User: The target is a bacterial DUF985 domain-containing protein: MSDTNRPAAALISALGLFQHPEGGWYRETYRSGGQIPGNVLPECFDGPRSWCTAIYFLLEQGDCSALHRIKSDELWFFHGGAGLTIHLLTADGIHSAIRLGADIAAGEVFQATVPAGTWFGAEMSGAGEYSLVSCTVSPGFAFADFELADLSVLLRQYPDHDALIKRLTRSAA

The starting minibinder is: NFIKGMSKEEKKELAAQLRQKMMAVIYRIQKNKRELKKEDIKEDKRKYLEKIIEPLEEILDKLEEEVEEIEKSL

Predicted complex (target, then binder):
Amino acid sequence: MSDTNRPAAALISALGLFQHPEGGWYRETYRSGGQIPGNVLPECFDGPRSWCTAIYFLLEQGDCSALHRIKSDELWFFHGGAGLTIHLLTADGIHSAIRLGADIAAGEVFQATVPAGTWFGAEMSGAGEYSLVSCTVSPGFAFADFELADLSVLLRQYPDHDALIKRLTRSAA
Amino acid sequence: NFIKGMSKEEKKELAAQLRQKMMAVIYRIQKNKRELKKEDIKEDKRKYLEKIIEPLEEILDKLEEEVEEIEKSL
Repeated sequence: MSDTNRPAAALISALGLFQHPEGGWYRETYRSGGQIPGNVLPECFDGPRSWCTAIYFLLEQGDCSALHRIKSDELWFFHGGAGLTIHLLTADGIHSAIRLGADIAAGEVFQATVPAGTWFGAEMSGAGEYSLVSCTVSPGFAFADFELADLSVLLRQYPDHDALIKRLTRSAA
Repeated sequence: NFIKGMSKEEKKELAAQLRQKMMAVIYRIQKNKRELKKEDIKEDKRKYLEKIIEPLEEILDKLEEEVEEIEKSL
């Protein structure tokens, strides 16, 4: 079969993407060689961090990036495909959404910021097969900073958003 | 060891693959620790989870050491 009509498969292969356990496909493409010493970082960091890390991230229709948070700001940059919605659950109990995409007239944006400590996830905004973005994390990503959301904890914290939270939390198998 | 014969590009690819494995292990650790915190957890499930979390943490530590060794050689 020579005609795979799944453009995401070609991108996944060409960019060498790995499946992400929280959803989607990703690959770290950059990690700064220099370190920010832990003693000059905010207290929530448990040690030094690189200056910056960057990934490709690809989301397919029907998948999501499950709700999670990190201790650094994360910038998202749209590259191609269909639009993607980033959902934010803020400390004051508010849900907000950022539509990342190329349709500027419809209010989509090319780049967005997820502030440190904010619960966030993502899904396709509408029809389409995939969305391709880059994400940067500064101070750079470390596994110690990553926290996958717990459904029951988030339902207690954000009682007015149960449908959203259920949609964007994957019960691990 | 196996690393000293690798090109810079091969080392970067191996580090990326190991980091992907680390993400999967961390996901499993966090999922199991959340189950362990449930107040209605049954005793035999609690003992099972306690038994499997430590080996996962050991695997994560070894992966971190391997990634650090590769990155130092770049």

Where do they meet?

Advisor: The binder's first helix lies across the target's F18, H20, P21, F141, F143, F146 and L148, a largely hydrophobic surface bordered by charged residues such as R27, R31 and D150. All structures and binding changes here are computed, and none is confirmed by measurement.

User: Classify the binder's E13→K variant as affinity-enhancing, affinity-reducing or neutral.

Advisor: Affinity-reducing, by prediction. E13 forms a salt bridge with the target's R27, while the lysine variant has no reliable docked position. Exchanging attraction for repulsion is the likely cause. The starting design remains the parent sequence.

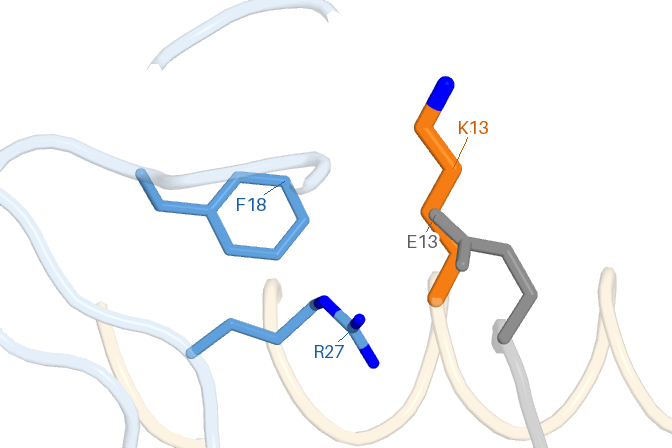
E13→K near the target's F18 and R27, with the old side chain gray, the new one orange and target residues blue. Each close-up shows one of several predicted models, with close polar atoms joined by dashes; the discussion ignores those that don't recur across predictions.

User: I only have budget for variants that improve binding. Does K31→R qualify?

Advisor: It doesn't; predicted binding is flat. The binder's K31 has no consistent partner here, and arginine only grazes the target's S171, with the same charge. Lysine stays.

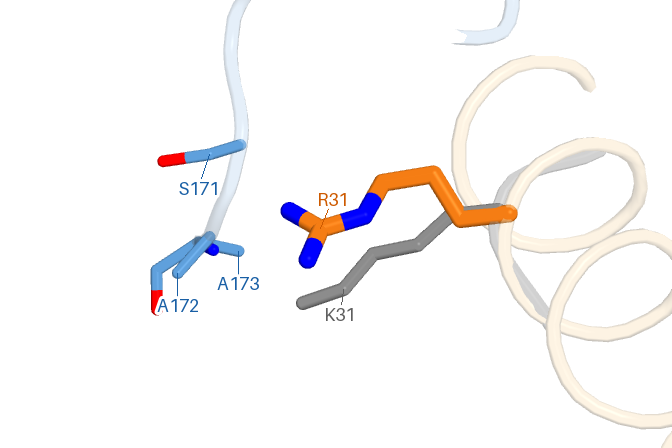
K31→R beside the target's S171, A172 and A173.

User: What's the verdict on A16→V + Q17→V?

Advisor: Favorable: stronger predicted binding. Both positions rest against the target's F18 before and after, and V16 also reaches its R27. Elsewhere, the binder's R19 gains contact with target F143, and its R34 with target L148. Valines plausibly give the F18 ring a better nonpolar partner, though neither can be credited alone. Both enter the parent sequence.

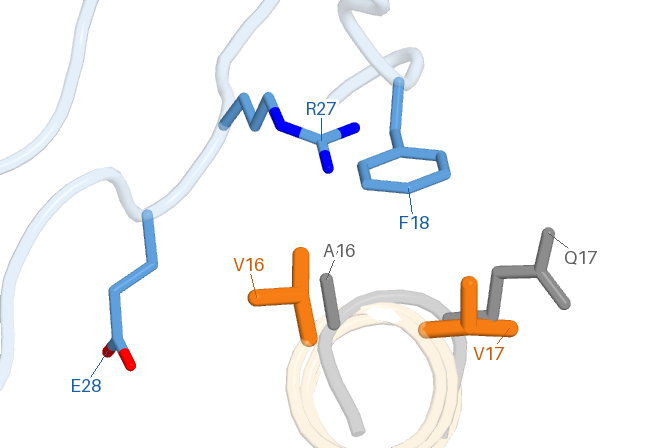
A16→V + Q17→V with the target's F18, R27 and E28.

User: How would you classify M23→V?

Advisor: Strongly affinity-reducing in the prediction. The binder's M23 sits mid-interface, touching the target's H20, P21, F141, F143 and F146. Valine keeps H20 and P21 but loses the phenylalanines, and the binder's R19 also loses F143. A short, branched side chain apparently cannot fill the space that long, flexible methionine does. M23 stays.

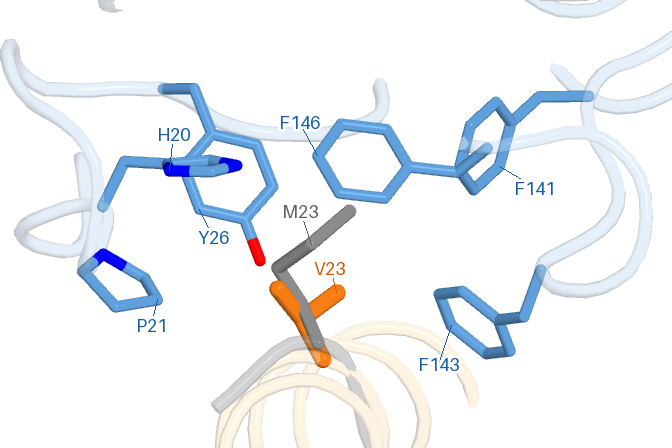
M23→V among the target's H20, P21, Y26, F141, F143 and F146.

User: Does V17→I earn a place in my budget?

Advisor: No; computed binding is about the same. V17 lies against the target's F18, whereas isoleucine only brushes it, so the extra carbon seems to add nothing useful. Valine is retained.

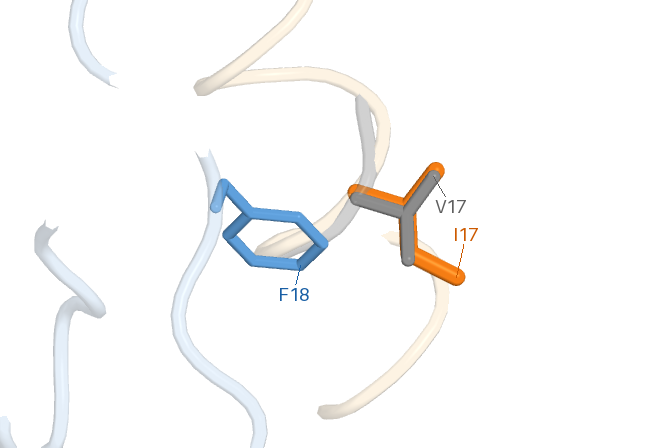
V17→I next to the target's F18.

User: What's the binding verdict on E71→R?

Advisor: Unfavorable: weaker predicted binding. E71, on the binder's second helix, is just within reach of the target's R31, while arginine lies against the target's Q35 instead. Losing a negative charge near R31 may be the cost, although so faint a contact makes that uncertain. E71 stays.

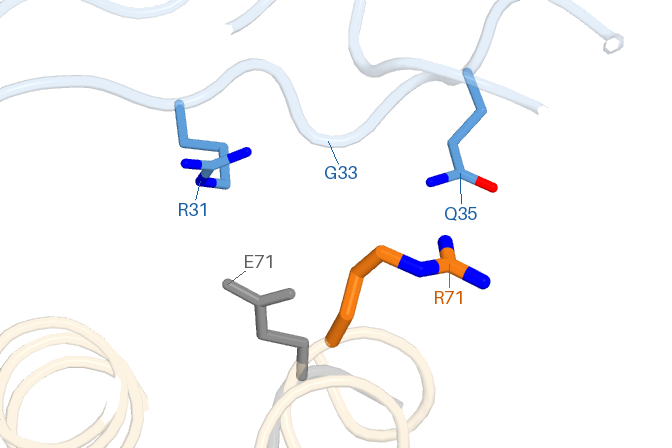
E71→R with the target's R31, G33 and Q35.

User: Which class does R34→I fall into?

Advisor: Affinity-enhancing, as modelled. R34, late in the first helix, contacts the target's L148 and D150 and hydrogen-bonds to the backbone of its A149. Isoleucine gives up that bond but keeps the other contacts. A compact hydrophobic group may suit L148 better than a flexible, charged one. I34 joins the parent sequence.

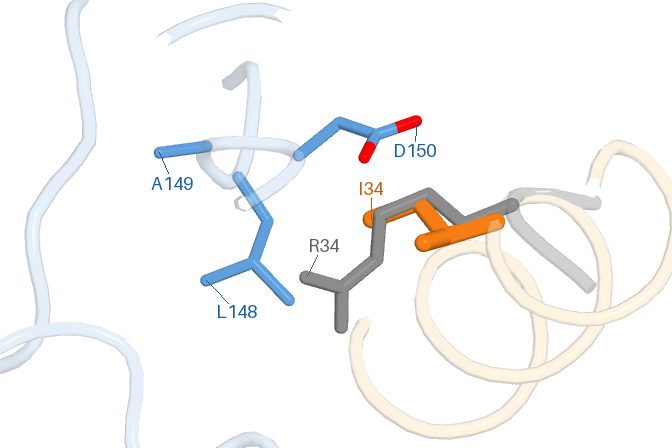
R34→I beside the target's L148, A149 and D150.

User: Does K38→Y qualify as an improvement?

Advisor: It doesn't; expected binding is level. Neither residue at this binder loop position makes lasting contact with the target. The binder's distant V17 settles against target F18, with no evident benefit. K38 is kept.

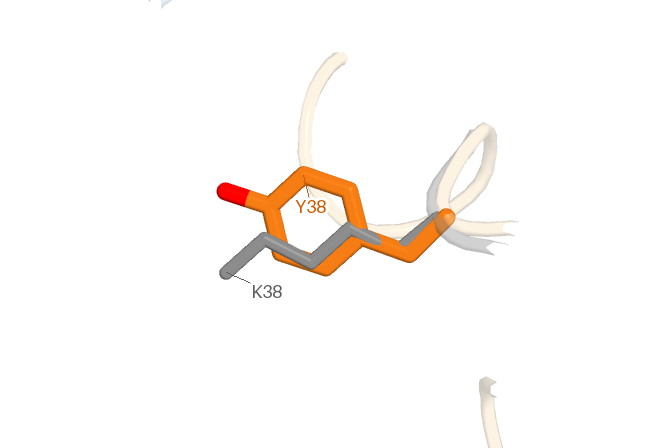
K38→Y, with no target residue close enough to be drawn.

User: And the verdict on Q20→H?

Advisor: Indifferent: no real predicted change. The binder's Q20 leans on the target's F18. Histidine does too, and also touches and hydrogen-bonds to the target's Y26. The new bond may only repay the cost of taking polar groups out of water. Glutamine remains.

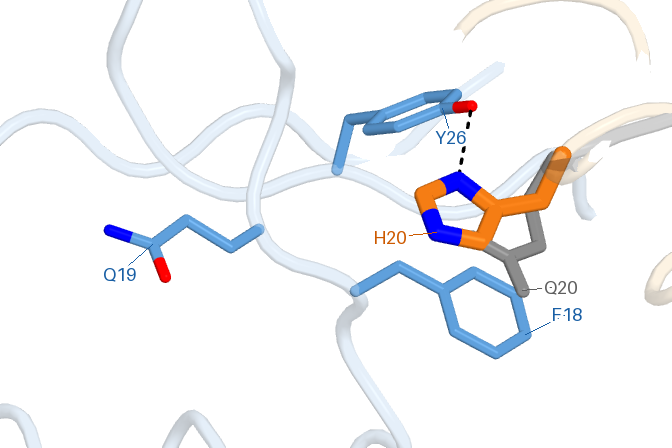
Q20→H with the target's F18, Q19 and Y26.

User: Classify A24→I.

Advisor: Neutral, by prediction. Alanine and isoleucine both just skim the target's P21, so the added bulk apparently finds nothing to fill. The parent sequence keeps A24.

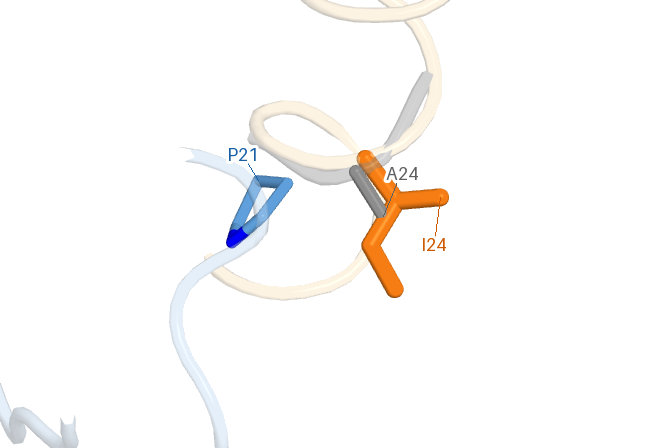
A24→I near the target's P21.

User: Is I26→R + Y27→D worth my budget?

Advisor: No; predicted binding falls sharply. In the parent sequence, I26 meets the target's F143, and Y27 covers its P21, E22, F146 and L148. The variant has no trustworthy bound arrangement. Charges probably suit this oily surface poorly, and aspartate could also repel E22, but the two effects cannot be separated. Both replacements are dropped.

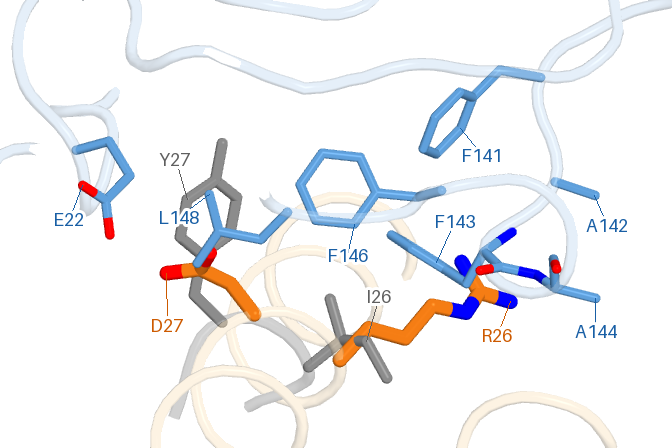
I26→R + Y27→D laid onto the parent's pose, with the target's E22, F141, F143, F146 and L148 among the residues drawn.

User: What's the verdict on L60→F?

Advisor: Favorable: computed binding is stronger. L60, on the second helix, has no regular target contact, but phenylalanine reaches the target's F143. The larger ring likely helps enclose an aromatic group already met by the binder's M22, M23 and I26. F60 is carried forward.

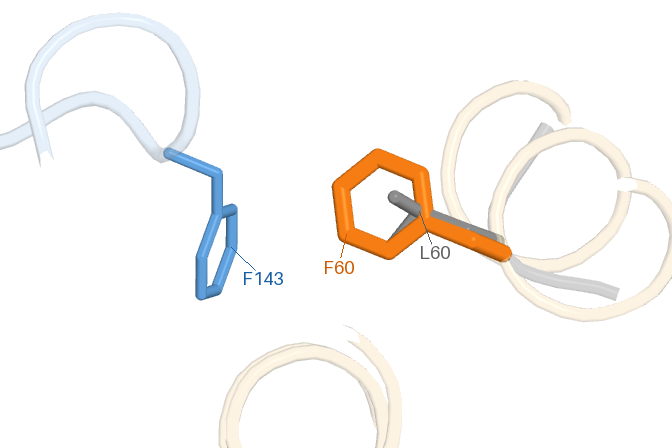
L60→F beside the target's F143.

User: How does V17→R + I26→L classify?

Advisor: Neutral in the prediction. Arginine lies against the target's F18, which V17 only grazes in this parent sequence, and leucine preserves I26's contacts with target F143 and F146. The binder's M23 trades target F141 for F146. Leucine's tolerance would fit a need for hydrophobic character at 26, though opposing effects could be cancelling. Neither is adopted.

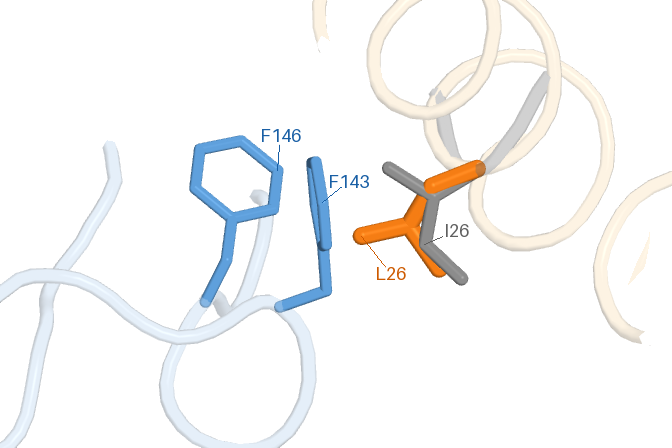
I26→L with the target's F143 and F146.

User: Does R19→Y + Y27→S make my budget?

Advisor: It doesn't; expected binding drops steeply. The binder's R19 rests against the target's F143 and R31, despite sharing R31's charge, while Y27 covers target P21, E22 and L148. With both replaced, no dependable complex emerges. Serine is probably too small to stand in for the ring, and tyrosine may fit poorly at 19, but either could dominate. The parent sequence stands.

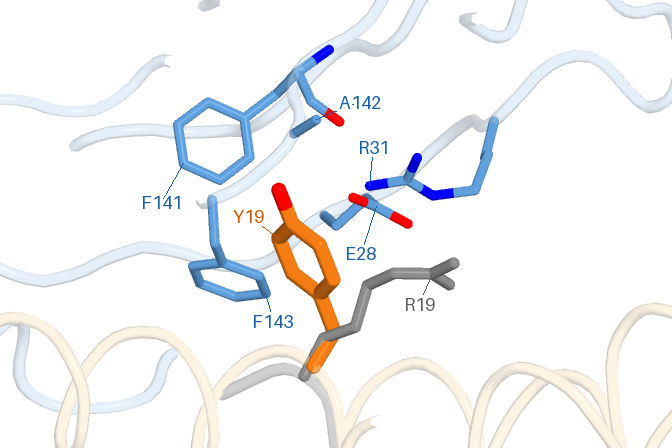
R19→Y laid onto the parent's pose, with the target's E28, R31, F141, A142 and F143.

User: What's the binding verdict on E13→N + R19→F?

Advisor: Unfavorable: much weaker predicted binding. Asparagine cannot form E13's salt bridge with the target's R27, and phenylalanine replaces the flexible arginine lying against target R31 and F143. The variant's placement is too uncertain to give new contacts. The lost bridge fits the E13→K result, so the ring's share of the damage is unknown. Neither replacement is kept.

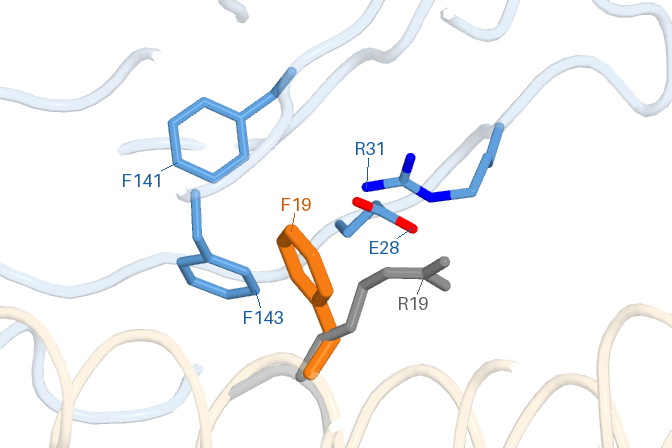
R19→F laid onto the parent's pose, with the target's E28, R31, F141 and F143.

User: Which design comes out best overall?

Advisor: The one carrying A16→V + Q17→V + R34→I + L60→F, with a confidently modelled interface and far better predicted binding than the start: NFIKGMSKEEKKELAVVLRQKMMAVIYRIQKNKIELKKEDIKEDKRKYLEKIIEPLEEIFDKLEEEVEEIEKSL

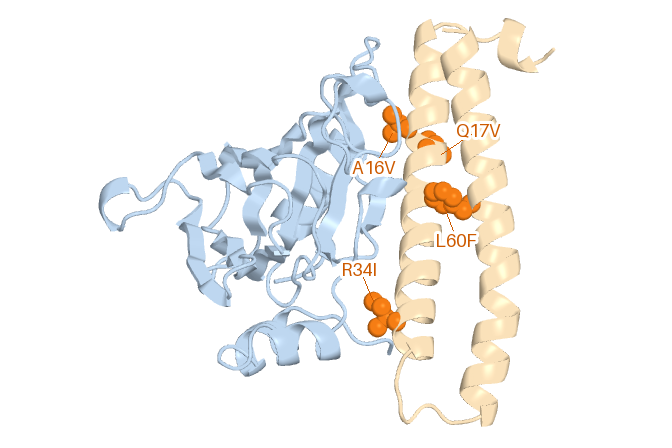
The final complex, with the target pale blue, the binder pale orange and side chains that differ from the start as orange spheres.

User: So what does this target want from a binder?

Advisor: The predictions favor hydrophobic coverage centered on the target's F143. That means a long side chain at binder position 23, supported by M22, an aliphatic residue at 26 and phenylalanine at 60. On one flank, they favor the binder's valine pair at 16 and 17 near target F18, and glutamate at 13 facing target R27. On the other, the best design has Y27 spanning target P21 and L148, Q30 hydrogen-bonding to the target backbone at F146 and L148, and I34 against L148.

They disfavor shortening M23 to valine and reversing the charge of E13 or E71. Charging 26 and 27 together, or putting a ring at 19, also looks risky, though that evidence comes only from paired replacements. Extra bulk at binder positions 17, 24, 31 and 38 brings no predicted gain.